Antibody Fv variants against a bacterial YgiT-type zinc finger domain-containing protein

The site on this YgiT-type zinc finger domain-containing protein posed a problem of mixed chemistry. Aliphatic and aromatic side chains lay among charged and polar groups on helix, strands and loops, so a binder had to cover nonpolar surface without stranding groups that needed water or a hydrogen-bond partner.

Target sequence: MTCDLCGSPVKEQMVTYTIQLGDKLVVVEHVPAKVCIQCGERLYSPDTVERLQKTVWEQRSPARMLQTPVFDFAAK

Starting Fv: VH: QVQLVQSGAEVKKPGASVKVSCKASGYTFTIYAINWVRQAPGQGLEWMGDIMPGDDSTQYDKKFQGRVTMTRDTSISTAYMELSRLRSDDTAVYYCARRLFLDRRAYGMDVWGQGTTVTVSS VL: DIQMTQSPSFLSASVGDRVTITCRASQGISRYLAWYQQKPEKAPKRLIYAASSLESGVPSRFSGSGSGTEFTLTISSLQPEDFATYYCQQSYNTPYTFGQGTKLEIK

All structures and binding outcomes here were computed, and none was measured. Numbering is sequential along each chain, with binder residues marked VH or VL and all others belonging to the target. Each candidate was made from the working design, the best up to that point, beginning with the starting Fv.

(1) VH Gly54Ile in CDR-H2 was paired with VH Phe101Asn in CDR-H3. The glycine had grazed target Trp57, while the phenylalanine had rested against it and made a backbone hydrogen bond to Gln53. The pair was flagged as probably binding more loosely than the working design. No reliable pose emerged, so the cause remained unresolved.

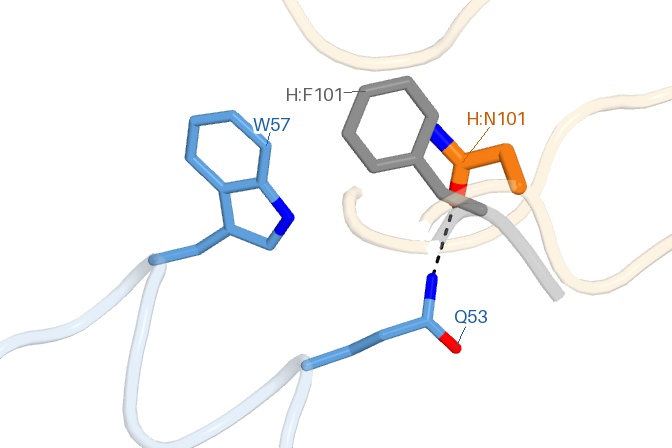
VH Phe101Asn beside target Gln53 and Trp57, with the old side chain gray, the new one orange and target residues blue. Here and below, any dashes link polar atoms that lie close in one sampled model; the text follows the consensus of the predictions, so the two can differ.

(2) VH Leu102His and VH Tyr107Thr both altered CDR-H3. The leucine had nestled among target Tyr17, Ile19, Leu52, Gln53 and Val56, and the tyrosine had covered Leu43, Tyr44, Pro46 and Val49. When both mutations were introduced, the predicted complex was weaker. The binder could not be placed confidently, although lost nonpolar contact at either position was a plausible cause.

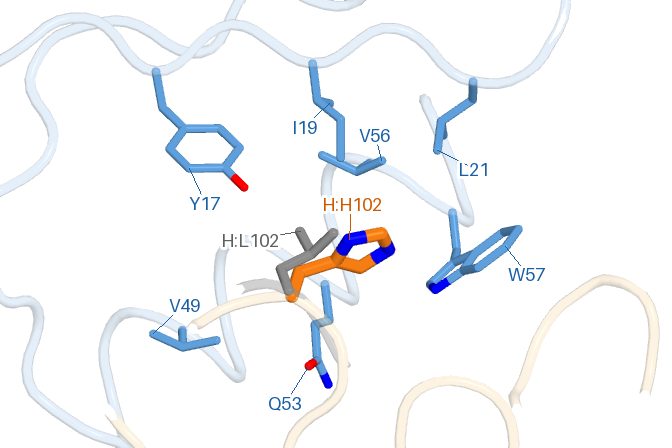
VH Leu102His, overlaid on the earlier design's pose, with target Tyr17, Ile19, Leu21, Val49, Gln53, Val56 and Trp57.

(3) VH Arg98Lys changed a CDR-H3 residue that had only brushed target Glu50. Versus the working design, this candidate was predicted to be the weaker binder. Positive charge alone apparently did not suffice, but there was no dependable pose to show why.

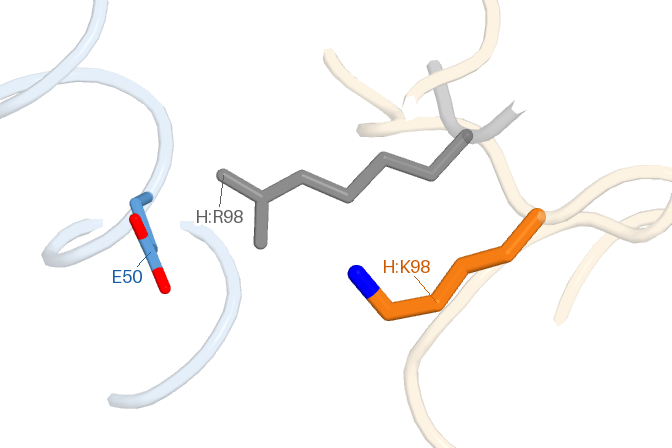
VH Arg98Lys with target Glu50.

(4) VH Thr30Ala in CDR-H1 accompanied VH Ala106Tyr in CDR-H3. The threonine had made no lasting target contact, and the alanine had scarcely reached Leu43. According to the prediction, the pair made the binder better at holding the target, and both were carried forward. VH Tyr106 lay against Leu43 and hydrogen-bonded to Glu41, whereas VH Ala30 remained disengaged. VL Arg31 gained a salt bridge to Asp4, while it and VL Ser67 lost hydrogen bonds to the target backbone. The tyrosine seemed suited to this mixed strand surface, but neither mutation was tried alone.

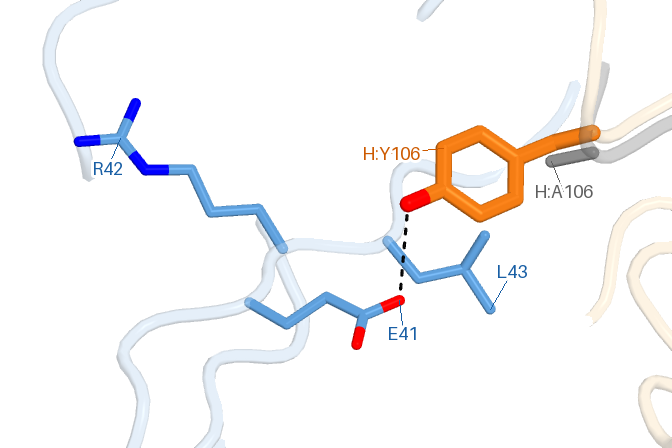
VH Ala106Tyr with target Glu41, Arg42 and Leu43.

(5) VH Leu100Phe replaced a CDR-H3 leucine that had touched Pro46, Val49 and Glu50 on the target helix. With phenylalanine present, the binder's hold was expected to tighten, and the mutation was kept. The ring retained those partners and reached Gln53. Broader coverage of the helix probably outweighed losses elsewhere, including the hydrogen bond from VH Tyr32 to Glu50.

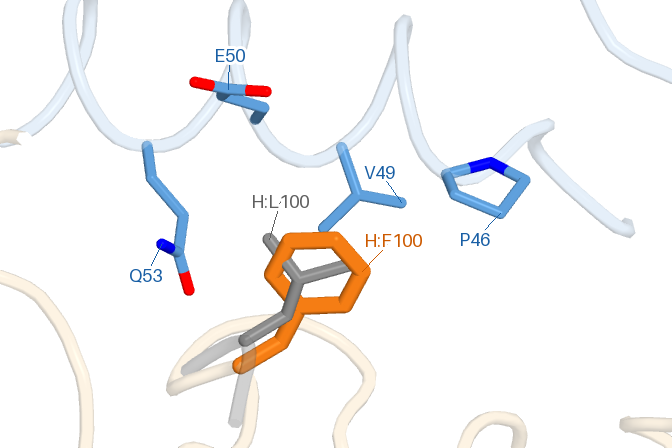
VH Leu100Phe with target Pro46, Val49, Glu50 and Gln53.

(6) VH Phe100Ile removed the ring spanning target Pro46, Val49, Glu50 and Gln53. The prediction flagged it as far looser than the working design. Isoleucine missed Pro46, and VH Asp103 lost its hydrogen bond to Tyr17, although VH Tyr32 regained Glu50. A shorter, β-branched side chain probably could not cover the same stretch of helix.

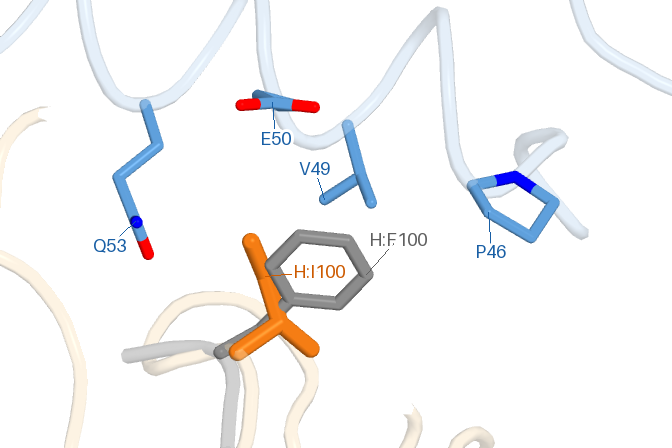
VH Phe100Ile with target Pro46, Val49, Glu50 and Gln53.

(7) VH Phe101Leu exchanged the ring lying against target Trp57 for an aliphatic group. When it was introduced, the modelled complex was weaker. Leucine still met Trp57 and kept the backbone bond to Gln53, but VH Pro53 left Trp57, and VH Asp103 and VH Tyr106 lost hydrogen bonds. The smaller side chain may have seated the loop less firmly.

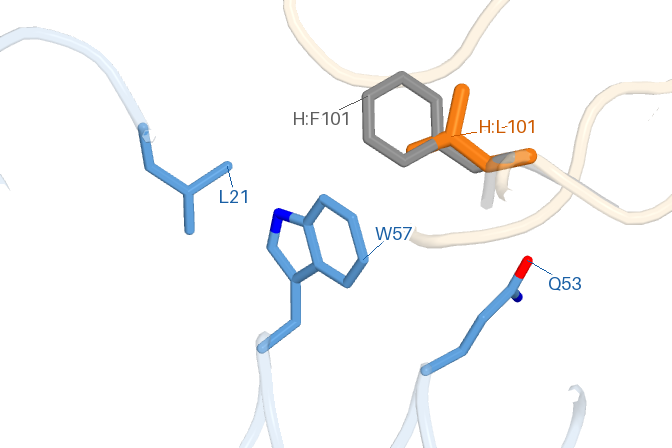
VH Phe101Leu with target Leu21, Gln53 and Trp57.

(8) VH Phe101Trp enlarged the same ring beside target Trp57. Versus the working design, this candidate was computed to be the stronger binder, and it was adopted. The indole touched Leu21, Gln53 and Val56 as well as Trp57. Its wider nonpolar face probably more than repaid the loss of the VH Ile31 backbone bond to Gln53.

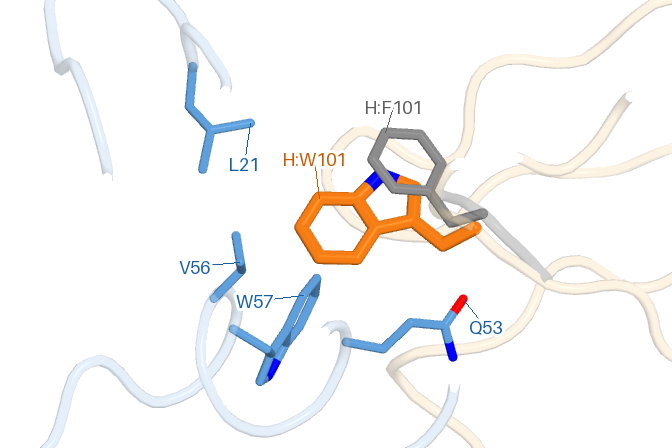
VH Phe101Trp with target Leu21, Gln53, Val56 and Trp57.

(9) VH Leu102Phe put a ring where leucine had met target Tyr17, Leu52, Gln53 and Val56. According to the prediction, it made the binder much worse at holding the target. Phenylalanine traded Val56 for Val49, VH Phe100 lost Gln53, and VH Asp103 parted from Tyr17 and Tyr44. The ring probably fitted this recess poorly and displaced its neighbours.

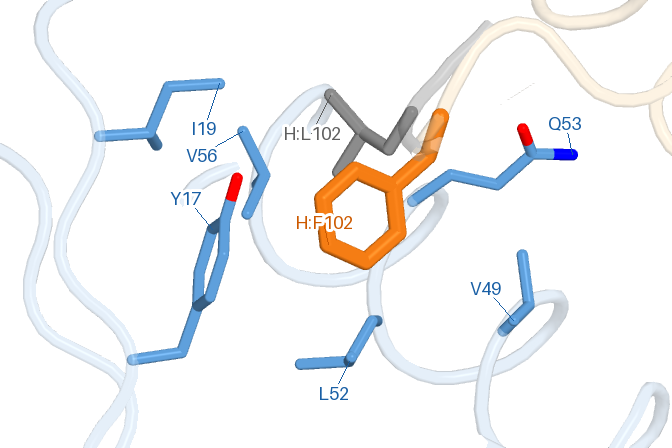
VH Leu102Phe with target Tyr17, Ile19, Val49, Leu52, Gln53 and Val56.

(10) VH Asp103Glu in CDR-H3 was combined with VL Arg31Leu in CDR-L1. The aspartate had hydrogen-bonded to target Tyr17 and touched Tyr44, while the arginine had contacted Leu5 and formed a salt bridge with Asp4. With both present, the hold was predicted to tighten, and both entered the working design. Glutamate kept the aspartate's contacts and added packing against Tyr17, whereas leucine retained only Leu5. VH Tyr106 also settled against Glu41, and VH Tyr107 against Pro46. This comparison alone could not apportion the gain.

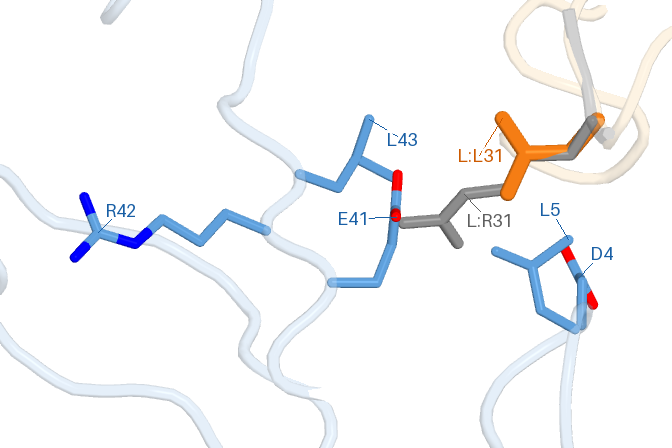
VL Arg31Leu with target Asp4, Leu5, Glu41, Arg42 and Leu43.

(11) VH Glu103Asp shortened the acid lying against target Tyr17 and Tyr44. The reversion was flagged as probably looser in the prediction. Aspartate kept the same partners, but VH Tyr107 lost Pro46. The local contacts did not explain the difference, though glutamate's extra methylene may have let it reach Tyr17 with less strain on the loop.

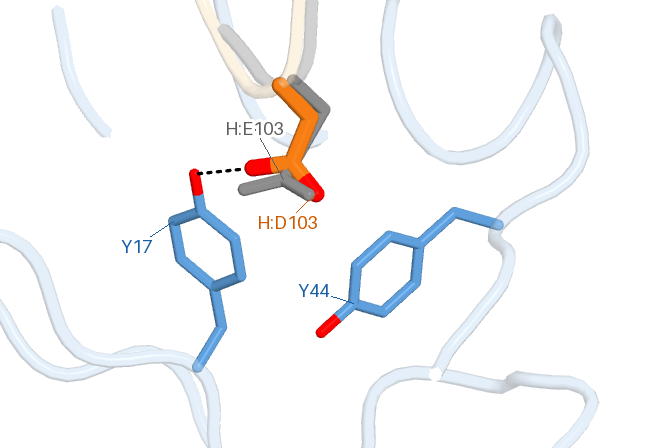
VH Glu103Asp with target Tyr17 and Tyr44.

(12) VL Leu31Arg restored arginine where leucine had touched target Leu5. When it was introduced, the predicted complex was about as tight as before, and leucine stayed. The Asp4 salt bridge returned, perhaps offset by the cost of desolvating the charges. Together, the reversions pointed to VH Glu103 as the source of the gain in candidate 10.

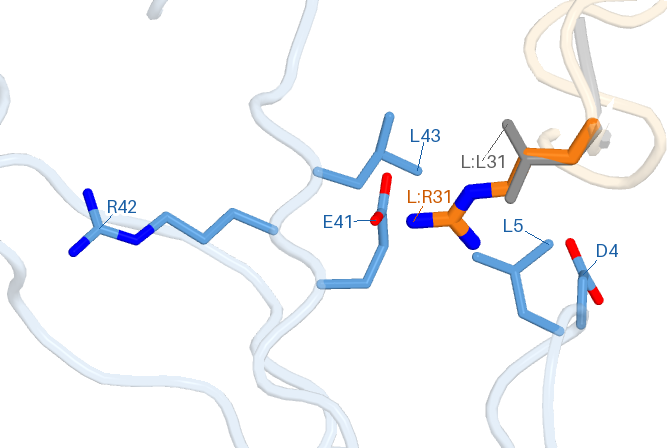
VL Leu31Arg with target Asp4, Leu5, Glu41, Arg42 and Leu43.

(13) VH Ile31Tyr altered a CDR-H1 residue resting on target Gln53, Lys54 and Trp57. Versus the working design, it was modelled as a roughly equal binder and was not adopted. Tyrosine hydrogen-bonded to Glu58 and, through its backbone, to Gln53, but no longer packed against Gln53. The new bonds may merely have replaced bonds to water.

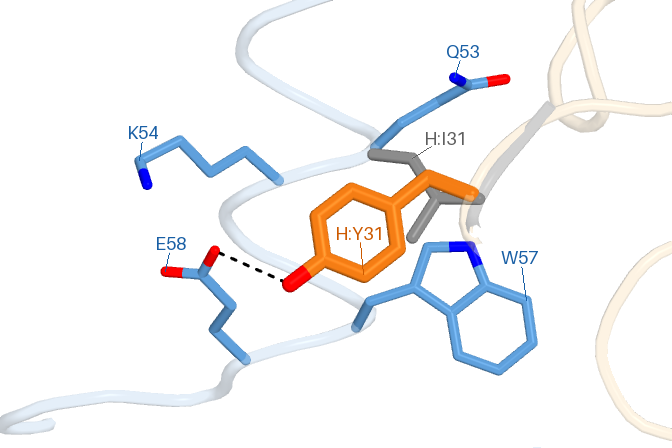
VH Ile31Tyr with target Gln53, Lys54, Trp57 and Glu58.

(14) VH Phe100Arg came with VH Glu103Asp. The ring had covered target Pro46, Val49, Glu50 and Gln53, and the glutamate had engaged Tyr17 and Tyr44. According to the prediction, the pair left the binder far worse at holding the target. No trustworthy pose was obtained. Because the aspartate alone had cost less, placing a charge on the partly nonpolar helix face probably added to the damage.

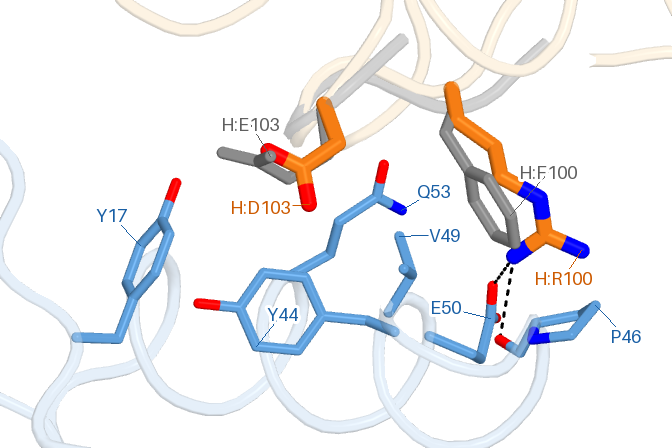
VH Phe100Arg and VH Glu103Asp with target Tyr17, Tyr44, Pro46, Val49, Glu50 and Gln53.

(15) VH Ala30Phe was paired with VH Tyr106His. The alanine had skimmed target Trp57, while the tyrosine had lain on Leu43 and hydrogen-bonded to Glu41 and the Arg42 backbone. With both present, the hold was expected to loosen greatly. Neither new residue kept a stable target contact. Loss of the strand interactions was a plausible cause, although a penalty from VH Phe30 could not be excluded.

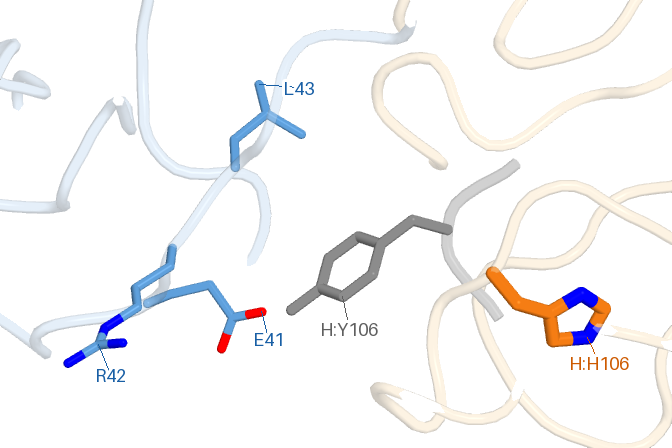
VH Tyr106His with target Glu41, Arg42 and Leu43.

(16) VH Gly54Ile accompanied VH Trp101Asn. The glycine had been at the fringe of target Trp57, and the indole had covered Leu21, Gln53, Val56 and Trp57. The prediction flagged this pair as much looser than the working design. Both new residues met Trp57 and the backbone bond to Gln53 survived, but the indole's other contacts vanished. Lost aromatic surface probably contributed, though the mutations were not separated.

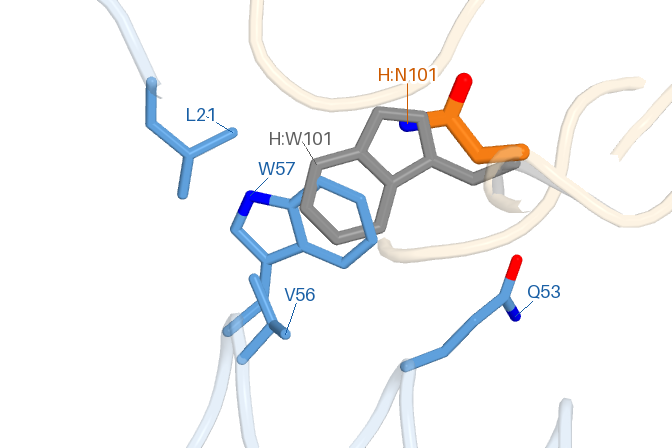
VH Trp101Asn with target Leu21, Gln53, Val56 and Trp57.

(17) VL Tyr49Val changed a framework residue that had leaned on target Pro46. When it was introduced, the computed complex was weaker. Valine made no persistent contact and was probably too short to replace the packing of an aromatic ring against proline.

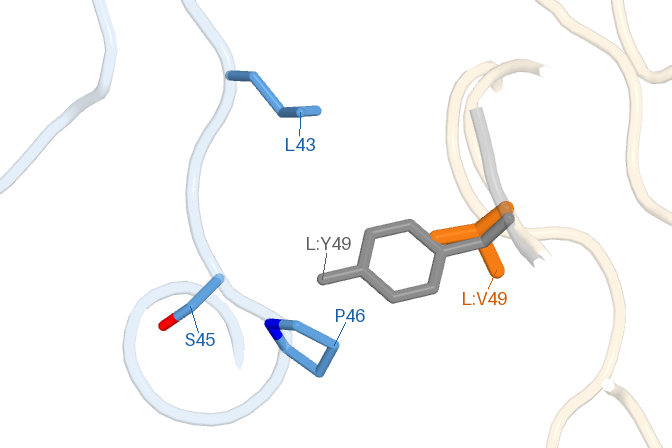
VL Tyr49Val with target Leu43, Ser45 and Pro46.

The best design overall was candidate 10, which carried VH Thr30Ala, Leu100Phe, Phe101Trp, Asp103Glu and Ala106Tyr, together with VL Arg31Leu. It was predicted to bind far better than the starting Fv, with a confidently modelled interface.

Final Fv: VH: QVQLVQSGAEVKKPGASVKVSCKASGYTFAIYAINWVRQAPGQGLEWMGDIMPGDDSTQYDKKFQGRVTMTRDTSISTAYMELSRLRSDDTAVYYCARRFWLERRYYGMDVWGQGTTVTVSS VL: DIQMTQSPSFLSASVGDRVTITCRASQGISLYLAWYQQKPEKAPKRLIYAASSLESGVPSRFSGSGSGTEFTLTISSLQPEDFATYYCQQSYNTPYTFGQGTKLEIK

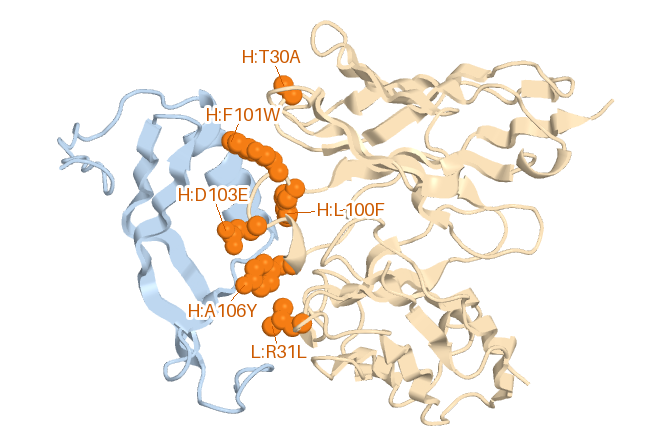
The whole final complex, with the target pale blue, the binder pale orange and side chains that differ from the start as orange spheres.

The predictions favored an interface carried by CDR-H3. Along the target helix, they preferred broad aromatics, with VH Phe100 reaching from Pro46 to Gln53 and VH Trp101 covering Leu21, Val56 and Trp57, followed by the more compact, aliphatic VH Leu102. The backbones of VH Trp101 and VH Leu102 hydrogen-bonded to Gln53. The longer acid, VH Glu103, was preferred beside Tyr17, and tyrosines at VH 106, VH 107 and VL 49 covered the stretch from Glu41 to Val49, although the VH tyrosines were only varied alongside other mutations. Added polar contacts at VH 31 or VL 31 brought no predicted benefit. The predictions argued against smaller or polar residues at VH 100 and 101, rings at VH 102, lysine at VH 98 and trimming those tyrosines.